# Design review: a nanobody against a bacterial DUF2442 domain-containing protein

Target sequence: MPRPIQVKPLENYRIWVKFSDGVEGTIDLSYLVGHGVFALWNDYQEFQKVRIGSSGEIAWSEDIDICPDAIYLKITGQKPEDLFPRLRELSVQHA

Starting nanobody, numbered sequentially along the chain: EVKLVESGGGLVQPGGSLRLSCAASGFISSNTNYAWYRQTPGKQRDLVADITDDGSTKYGDSVKGRFTISRDNTKNTVYLQMNSLKPEDTAVYYCTAKTSSVDPFNIRYRSWGQGTQVTVSS

Co-folded model of the target and the binder:
């Protein structure tokens, strides 16, 4: 899977992410705001803390992160089976 | 959202035992990891025990050999068996879960319980 190389917070609870293969895009996380642990984001400076963590995760804190693969699939419009075909097919092809 | 409720705390004499329980409710993803932390007044929370989704465990040095973490995935409950208790084990014990949300991005987040007091004194 391509790795995230850059992330930026945008207005309206969106983030922009760029991947090592040149794929980039924006995702909207506003649907989470105010719910449970995401009440932290009511202070917008907390939302702006998003960064790429030491394990390659996209994180706001040790308590909140996103797996980059889910973001990549959303930006590209792919489903898991499109990007990770059966294990045999994944090993013999590059999609 | 995950909600965590601890129980089983109380007053116990040195050398005694307690079993803490933590019931998790809400959406509990299969990759959820649980942990117990403890905190004394004026200090940061310390890891006591950690159990991953595959059952692997990790313990703080001061409790290793005396405490056992376990989980029952059919009940979404995590336990901490505390044996050979010492006055130094006196603290508020917090259950945590780090789980994936149900949203399209599977955001991982840590939830904390309200804590249960354990007091070890004669």
């Amino acid at each position: 899977m391509p790795r995230p190389i850059q992330v930026k917070p945008l207005e309206n609870y969106r983030i922009w992410v760029k991947f090592s293969d040149g794929v980039e895009g924006t995702i909207d996380l506003s649907y989470l705001v105010g719910h449970g642990v995401f009440a932290l984001w009511n202070d917008y400076q907390e939302f702006q803390k998003v960064r790429i963590g030491s394990s390659g995760e996209i994180a706001w804190s040790e308590d909140i992160d996103i797996c980059p693969d889910a973001i990549y699939l959303k930006i590209t419009g792919q489903k898991p089976e499109d990007l990770f075909p059966r294990l045999r097919e994944l090993s013999v092809q590059h999609a | 959202e995950v909600k965590l409720v601890e129980s089983g705390g109380g007053l116990v004499q040195p050398g005694g035992s307690l079993r803490l329980s933590c019931a998790a409710s809400g959406f509990i993803s299969s990759n959820t990891n649980y942990a117990w932390y403890r905190q004394t007044p004026g200090k940061q929370r310390d890891l006591v025990a950690d159990i991953t989704d595959d059952g692997s465990t990790k313990y703080g040095d001061s409790v290793k050999g005396r405490f056992t973490i376990s989980r029952d995935n059919t009940k979404n409950t995590v336990y901490l068996q505390m044996n050979s208790l010492k006055p130094e084990d006196t603290a508020v014990y917090y259950c945590t879960a780090k789980t994936s949300s149900v949203d399209p991005f599977n955001i991982r987040y840590r939830s904390w319980g309200q804590g249960t007091q354990v007091t070890v004194s004669s």

All structures and outcomes here come from comparing computed models, and none has been measured.

## Round 1: glycine in place of Phe105, proline in place of Tyr109

In the binder's CDR3 loop, Phe105 rests against target Ile27, Leu29, Tyr31, Ala70, Ile71 and Lys74, while Tyr109 meets target Val37. The double mutant is predicted to bind less avidly than the starting design, which remains the running best.

The variant cannot be placed reliably on the target. Glycine removes a large hydrophobic side chain and proline restricts the backbone, so either could be responsible.

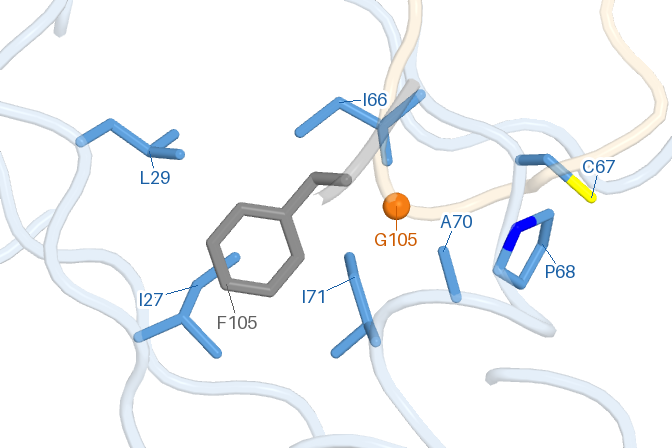
Glycine in place of Phe105, overlaid on the earlier pose near target Ile27, Leu29 and Ala70, with the old side chain gray, the new residue orange and target residues blue. Here and below, any dashes link polar atoms that lie close in one sampled model; the text counts only contacts that most of the models share.

## Round 2: glutamate in place of Arg108, tyrosine in place of Arg110

These CDR3 arginines form backbone hydrogen bonds with target Asp65 and Asp63 respectively, and Arg110 also makes a salt bridge to Asp63. Should both substitutions be made, recognition of the target is expected to deteriorate, and neither is kept.

No dependable binding geometry emerges. Removing positive charges and adding a negative one probably suits this acidic stretch poorly.

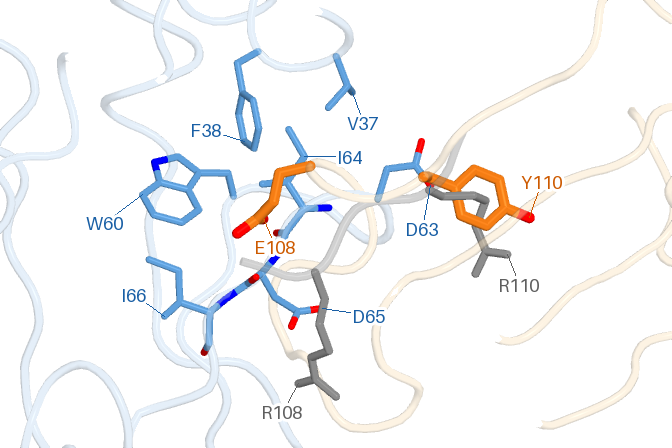
Tyrosine at 110 and glutamate at 108, overlaid on the earlier pose near target Asp63 and Asp65.

## Round 3: leucine in place of Phe105

The binder's Phe105 ring covers the largely hydrophobic patch around target Ile27, Leu29 and Ile71. With leucine there, predicted affinity holds, and phenylalanine stays.

Leucine retains contact only with target Ala70, which suggests that the ring's broad coverage is dispensable.

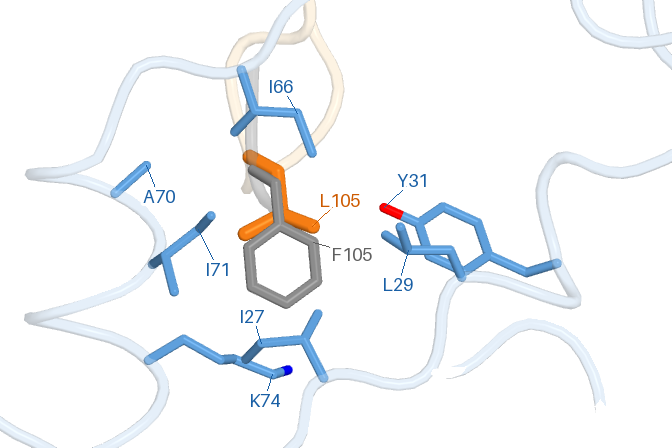
Leucine in place of Phe105, with target Ile27, Tyr31 and Ala70.

## Round 4: arginine in place of Lys98, leucine in place of Ile107, threonine in place of Tyr109

In CDR3, Lys98 forms a salt bridge with target Asp65 and hydrogen-bonds to the backbone of target Glu62. Binder Ile107 sits against target Leu32, Phe38 and Ile66, and binder Tyr109 against target Val37. Assuming the binder acquires all three substitutions, the modelled complex will be less stable, so they are dropped.

The variant's placement is uncertain. Altered hydrophobic packing is a plausible cause, but no single substitution can be blamed.

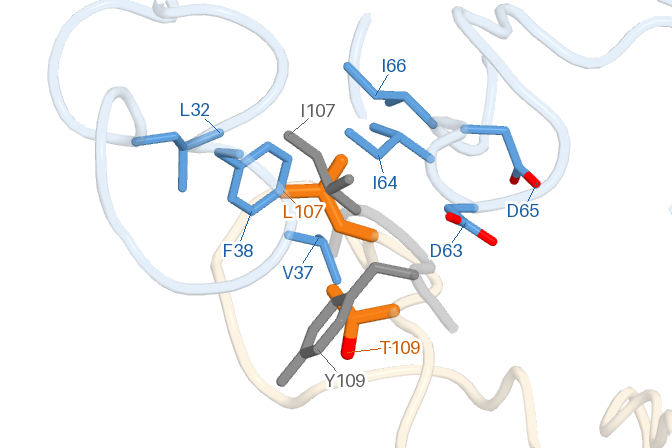
Leucine at 107 and threonine at 109, with target Leu32, Val37 and Phe38.

## Round 5: valine in place of Ile107

Binder Ile107 occupies the hydrophobic site formed by target Leu32, Phe38 and Ile66. Here's my read on valine: a predicted gain in affinity. This becomes the running best.

Valine keeps the same partners, and binder Tyr109 now reaches target Phe38. A side chain one carbon smaller may let the loop settle more closely.

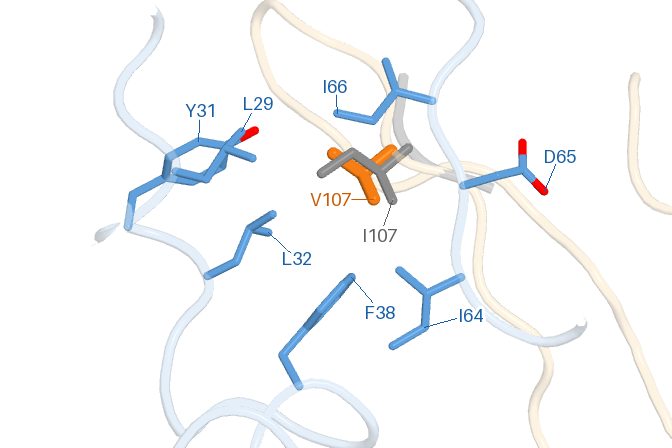
Valine in place of Ile107, with target Leu32, Phe38 and Ile66.

## Round 6: proline in place of Asp103, tyrosine in place of Val107

In CDR3, Asp103 lies against target Tyr31 and hydrogen-bonds to it, while Val107 fills the site at target Phe38. This mutant is predicted to bind far less avidly than the running best and is set aside.

Its contacts cannot be trusted. Tyrosine is probably too large for the site, and proline also gives up the aspartate's hydrogen-bonding group.

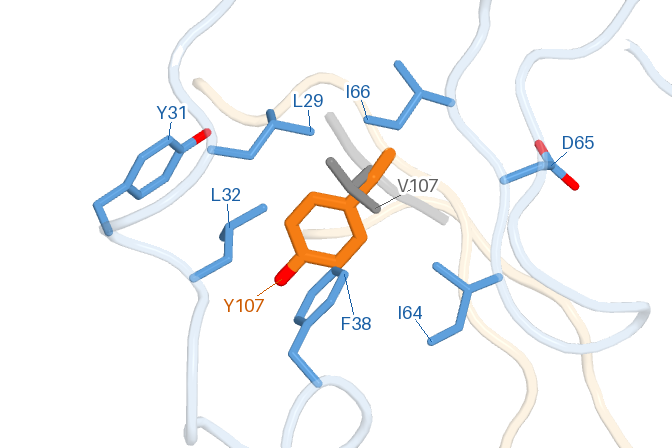
Tyrosine in place of Val107, with target Leu32, Phe38 and Ile66.

## Round 7: asparagine in place of Lys98

Binder Lys98 engages target Asp65 and the backbone of target Glu62. Should asparagine replace it, recognition is expected to deteriorate, so lysine stays.

Asparagine makes no lasting target contact, although binder Arg108 picks up target Cys67. The short, neutral side chain likely lacks the reach and charge that this acidic region favors.

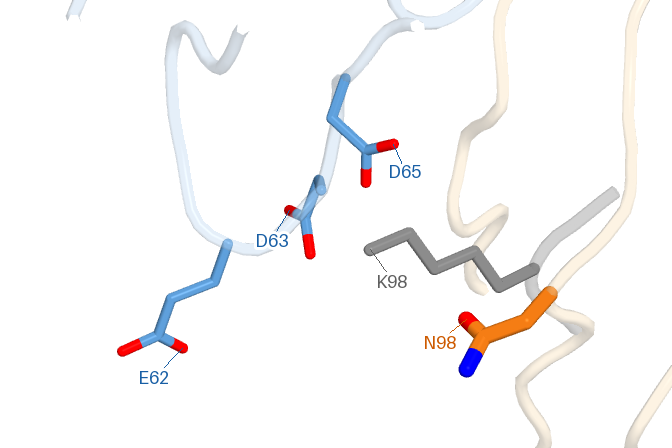
Asparagine in place of Lys98, with target Glu62, Asp63 and Asp65.

## Round 8: lysine in place of Val107, asparagine in place of Arg108

Binder Val107 touches target Leu32, Phe38 and Ile66, and binder Arg108 lies along target Asp65, bonded backbone to backbone. As a result of these substitutions, predicted affinity decreases sharply, and both are discarded.

The binder finds no well-defined position. Burying a charge among hydrophobic residues is likely costly, and losing the arginine beside an aspartate may add to the cost.

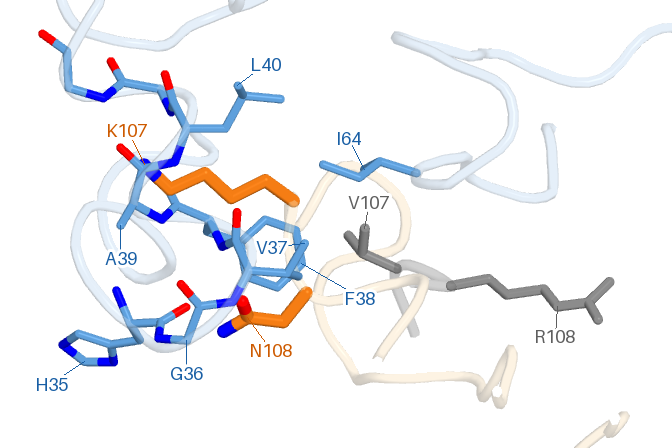
Lysine at 107 and asparagine at 108, overlaid on the earlier pose near target Val37, Phe38 and Ile64.

## Round 9: valine in place of Asp103, tyrosine in place of Val107

Binder Asp103 hydrogen-bonds to target Tyr31, and binder Val107 nestles against target Leu32, Phe38 and Ile66. Assuming the binder acquires this pair, the complex is predicted to be much less stable. The running best stands.

Again the pose is unreliable. The tyrosine shared with round 6 is the natural suspect, but both rounds also remove Asp103.

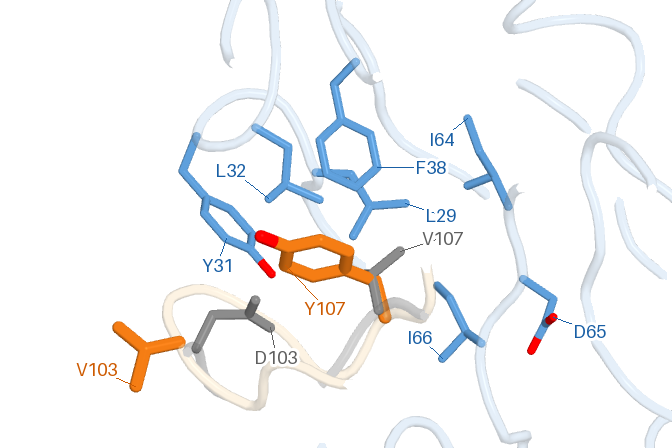
Tyrosine at 107 and valine at 103, overlaid on the earlier pose near target Tyr31, Leu32 and Phe38.

## Round 10: threonine in place of Ser101, valine in place of Phe105

In CDR3, Ser101 has no consistent partner, while Phe105 touches target Ile27, Leu29, Tyr31, Ile71 and Lys74. My read on this pair is a gain in predicted affinity, and both are carried forward.

Binder Thr101 now meets target Leu32 and Phe38, plausibly through its added methyl group. Binder Val105 contacts target Ile66 and Lys74 and makes a backbone hydrogen bond to target Tyr31, while binder Arg108 gains target Cys67. Both substitutions bring new contacts, so the credit cannot be divided.

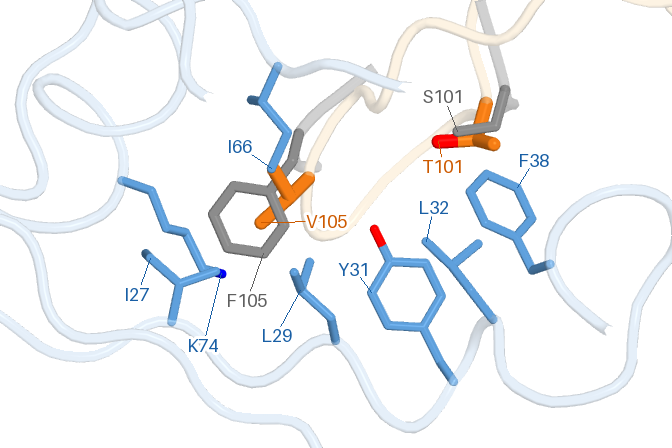
Valine at 105 and threonine at 101, with target Tyr31, Leu32, Phe38 and Ile66.

## Round 11: serine in place of Asp54, asparagine in place of Lys58, arginine in place of Lys98

Asp54 and Lys58, in CDR2, have no regular target contact, and binder Lys98 pairs with target Asp65. The triple mutant is expected to bind more avidly than the running best, and takes its place.

Binder Arg98 only grazes target Glu62, but binder Arg110 gains a salt bridge to that glutamate. The benefit may therefore be indirect, and a contribution from CDR2 cannot be excluded.

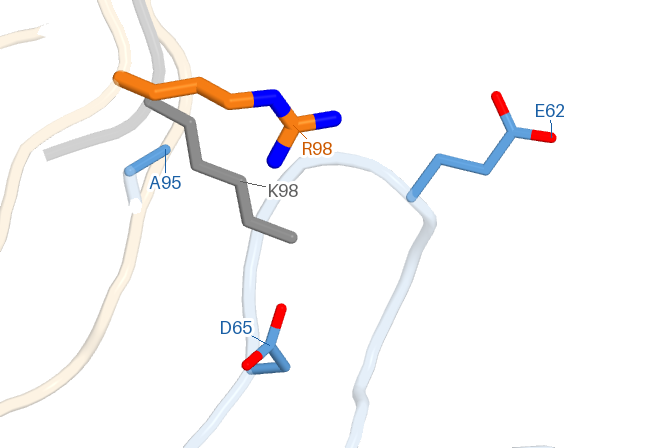
Arginine in place of Lys98, with target Glu62, Asp65 and Ala95.

## Round 12: isoleucine in place of Thr52, histidine in place of Arg98, isoleucine in place of Arg108

Thr52 in CDR2 has no stable partner, and binder Arg98 brushes target Glu62. Binder Arg108 touches target Cys67 and holds target Asp65 by both a backbone hydrogen bond and a salt bridge. Should all three substitutions be made, predicted recognition will deteriorate severely, so none is kept.

No credible pose results. The likeliest explanation is the loss of both arginines facing the target's acidic residues.

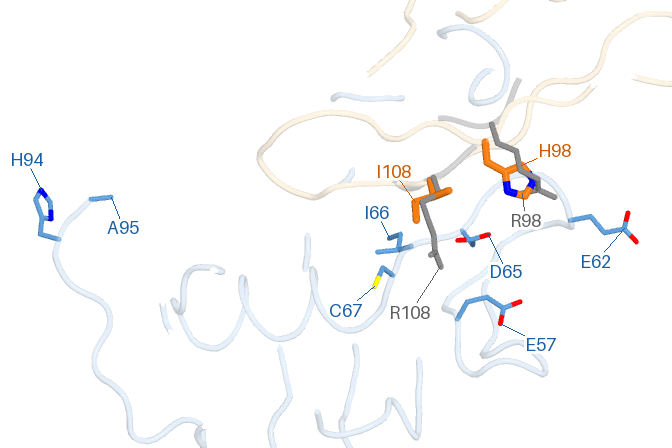
Isoleucine at 108 and histidine at 98, with target Glu62, Asp65 and Cys67.

## Round 13: histidine in place of Asn33, phenylalanine in place of Asn106

Asn33 in CDR1 makes no persistent contact, and Asn106 in CDR3 skims target Ile66 and Ala70. As a result of these substitutions, computed affinity decreases, and both asparagines stay.

In the binder, His33 finds no partner, Phe106 only brushes target Ile66, and Val105 gains target Leu29. These contacts do not explain the loss.

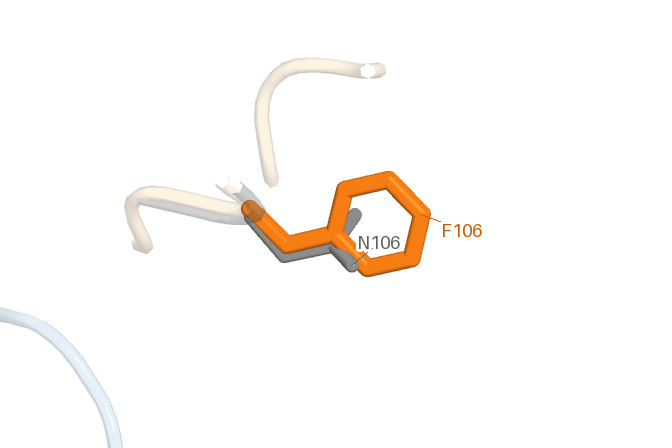
Phenylalanine in place of Asn106, with no target residue near enough to draw.

## Round 14: isoleucine in place of Arg98

Binder Arg98 makes only glancing contact with target Glu62. Assuming the binder acquires isoleucine here, the modelled complex will be far less stable, so arginine stays.

Isoleucine does not engage the target. Binder Arg110 loses its salt bridge to target Glu62, and binder Arg108 loses target Cys67. Despite its slight direct contact, Arg98 appears to matter, perhaps by supplying charge and positioning the rest of the loop.

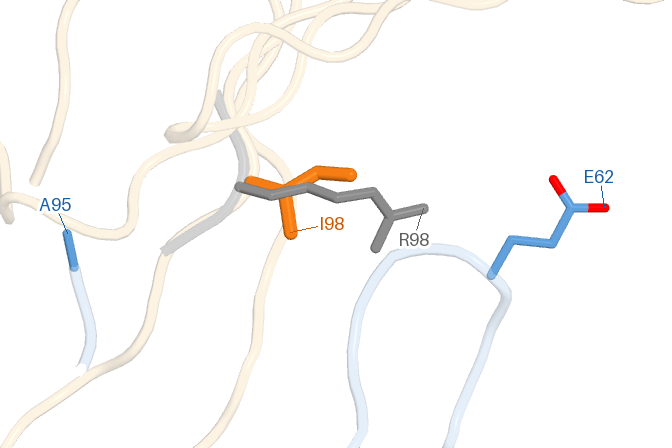
Isoleucine in place of Arg98, with target Glu62 and Ala95.

## Round 15: tyrosine in place of Asn33, leucine in place of Arg110, phenylalanine in place of Ser111

Binder Asn33 has no regular partner, and Ser111 in CDR3 just reaches target Val37. Binder Arg110 forms salt bridges with target Glu62 and Asp63 and pairs with the latter's backbone. Here's my read on this trio: a large loss in predicted affinity. It is not adopted.

The binding geometry is unresolved. Leucine cannot make the arginine's salt bridges, though the added aromatic bulk could also contribute.

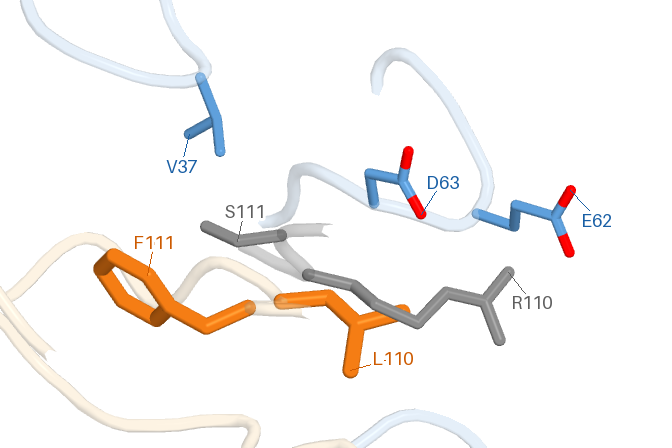
Leucine at 110 and phenylalanine at 111, with target Val37, Glu62 and Asp63.

## Round 16: phenylalanine in place of Arg98, glutamine in place of Pro104

In CDR3, Arg98 lightly contacts target Glu62, and Pro104 leans on target Tyr31. This mutant is predicted to bind much less avidly than the running best and is dropped.

It has no trustworthy placement. Round 14 suggests that a hydrophobic residue at 98 could be enough to explain this, and removing proline may also loosen the loop.

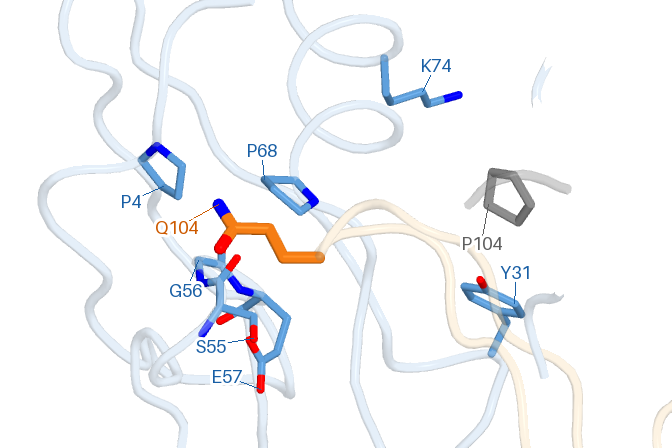
Glutamine in place of Pro104, overlaid on the earlier pose near target Tyr31, Glu57 and Lys74.

## Round 17: serine in place of Asp53, isoleucine in place of Val107

Asp53 in CDR2 has no lasting contact, while binder Val107 sits against target Leu32, Phe38 and Ile66. Should both substitutions be made, recognition is expected to deteriorate greatly. Neither is retained.

Binder Ser53 remains unengaged, and Ile107 keeps valine's partners while adding target Leu29. More contact need not mean a better fit: in line with round 5, isoleucine may crowd the site, although its effect is not isolated here.

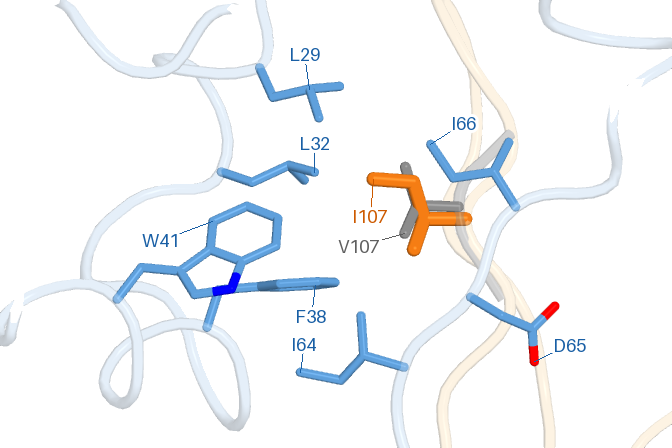
Isoleucine in place of Val107, with target Leu29, Leu32, Phe38 and Ile66.

## Round 18: isoleucine in place of Val105

Binder Val105 touches target Ile66 and makes a backbone hydrogen bond to target Tyr31. With isoleucine substituted, predicted affinity holds, and valine stays.

Isoleucine preserves both interactions and adds target Ile27 and Lys74. As in round 3, this position seems tolerant of different hydrophobic side chains.

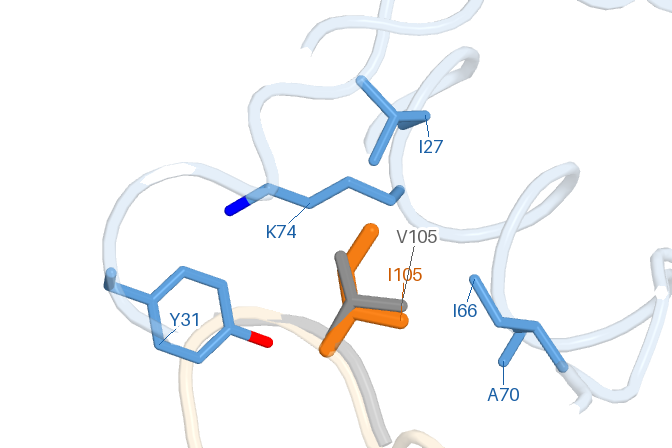
Isoleucine in place of Val105, with target Ile27, Tyr31, Ile66 and Lys74.

## Round 19: serine in place of Asp53, glycine in place of Asn106

Binder Asp53 has no consistent partner, and binder Asn106 grazes target Ile66 and Ala70. Assuming the binder acquires both substitutions, the complex is predicted to be about as stable as before. The running best is unchanged.

Binder Gly106 still skims target Ile66, while binder Val105 loses its contact there. Serine at 53 appears tolerated, which points to Ile107 as the likelier cause of the loss in round 17.

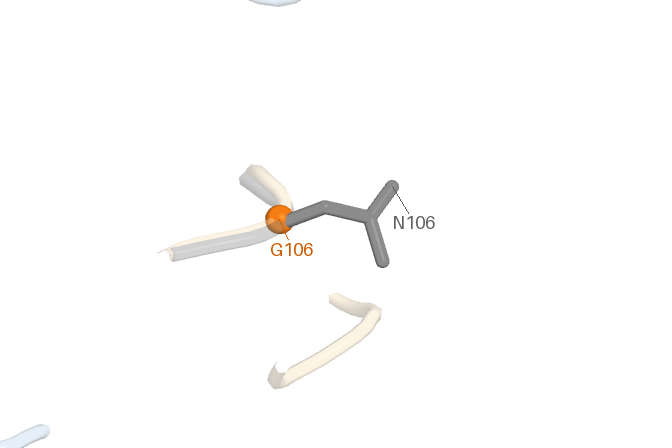
Glycine in place of Asn106, with no target residue near enough to draw.

## The final design

The overall best is the design from round 11: EVKLVESGGGLVQPGGSLRLSCAASGFISSNTNYAWYRQTPGKQRDLVADITDSGSTNYGDSVKGRFTISRDNTKNTVYLQMNSLKPEDTAVYYCTARTSTVDPVNVRYRSWGQGTQVTVSS

It carries Ser54, Asn58, Arg98, Thr101, Val105 and Val107. It is predicted to bind far better than the starting nanobody, with moderate confidence in the modelled interface.

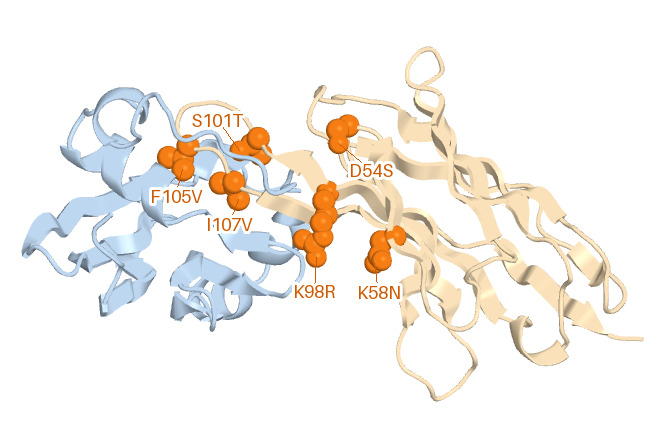
The whole final complex, with the target pale blue, the binder pale orange and side chains that differ from the start as orange spheres.

## What this target wants from a binder

The predictions favor a CDR3 that serves both a hydrophobic surface and an acidic stretch. Against target Leu32, Phe38 and Ile66, they prefer a compact side chain at binder position 107: valine outperforms isoleucine, and variants containing leucine, tyrosine or lysine all lose ground. Binder Thr101 shares that surface, Pro104 rests on target Tyr31, and Tyr109 covers target Val37 and Phe38. Position 105 is more forgiving, with valine and isoleucine performing alike.

Along target Glu62, Asp63 and Asp65, the predictions favor long, positively charged side chains at binder positions 98, 108 and 110. Arg108 and Arg110 combine salt bridges with backbone pairing, and Arg98 seems to support them. The binder's framework adds Glu1 against target Gly36 and a hydrogen bond from Trp112 to target Asp63, while the CDR1 and CDR2 positions tried show no lasting contact.

The changes to avoid are bulk or charge at 107 and loss of positive charge at 98, 108 or 110. Single substitutions support the preferences for valine at 107 and a basic residue at 98, whereas the case for 108 and 110 rests on modelled contacts and combined substitutions.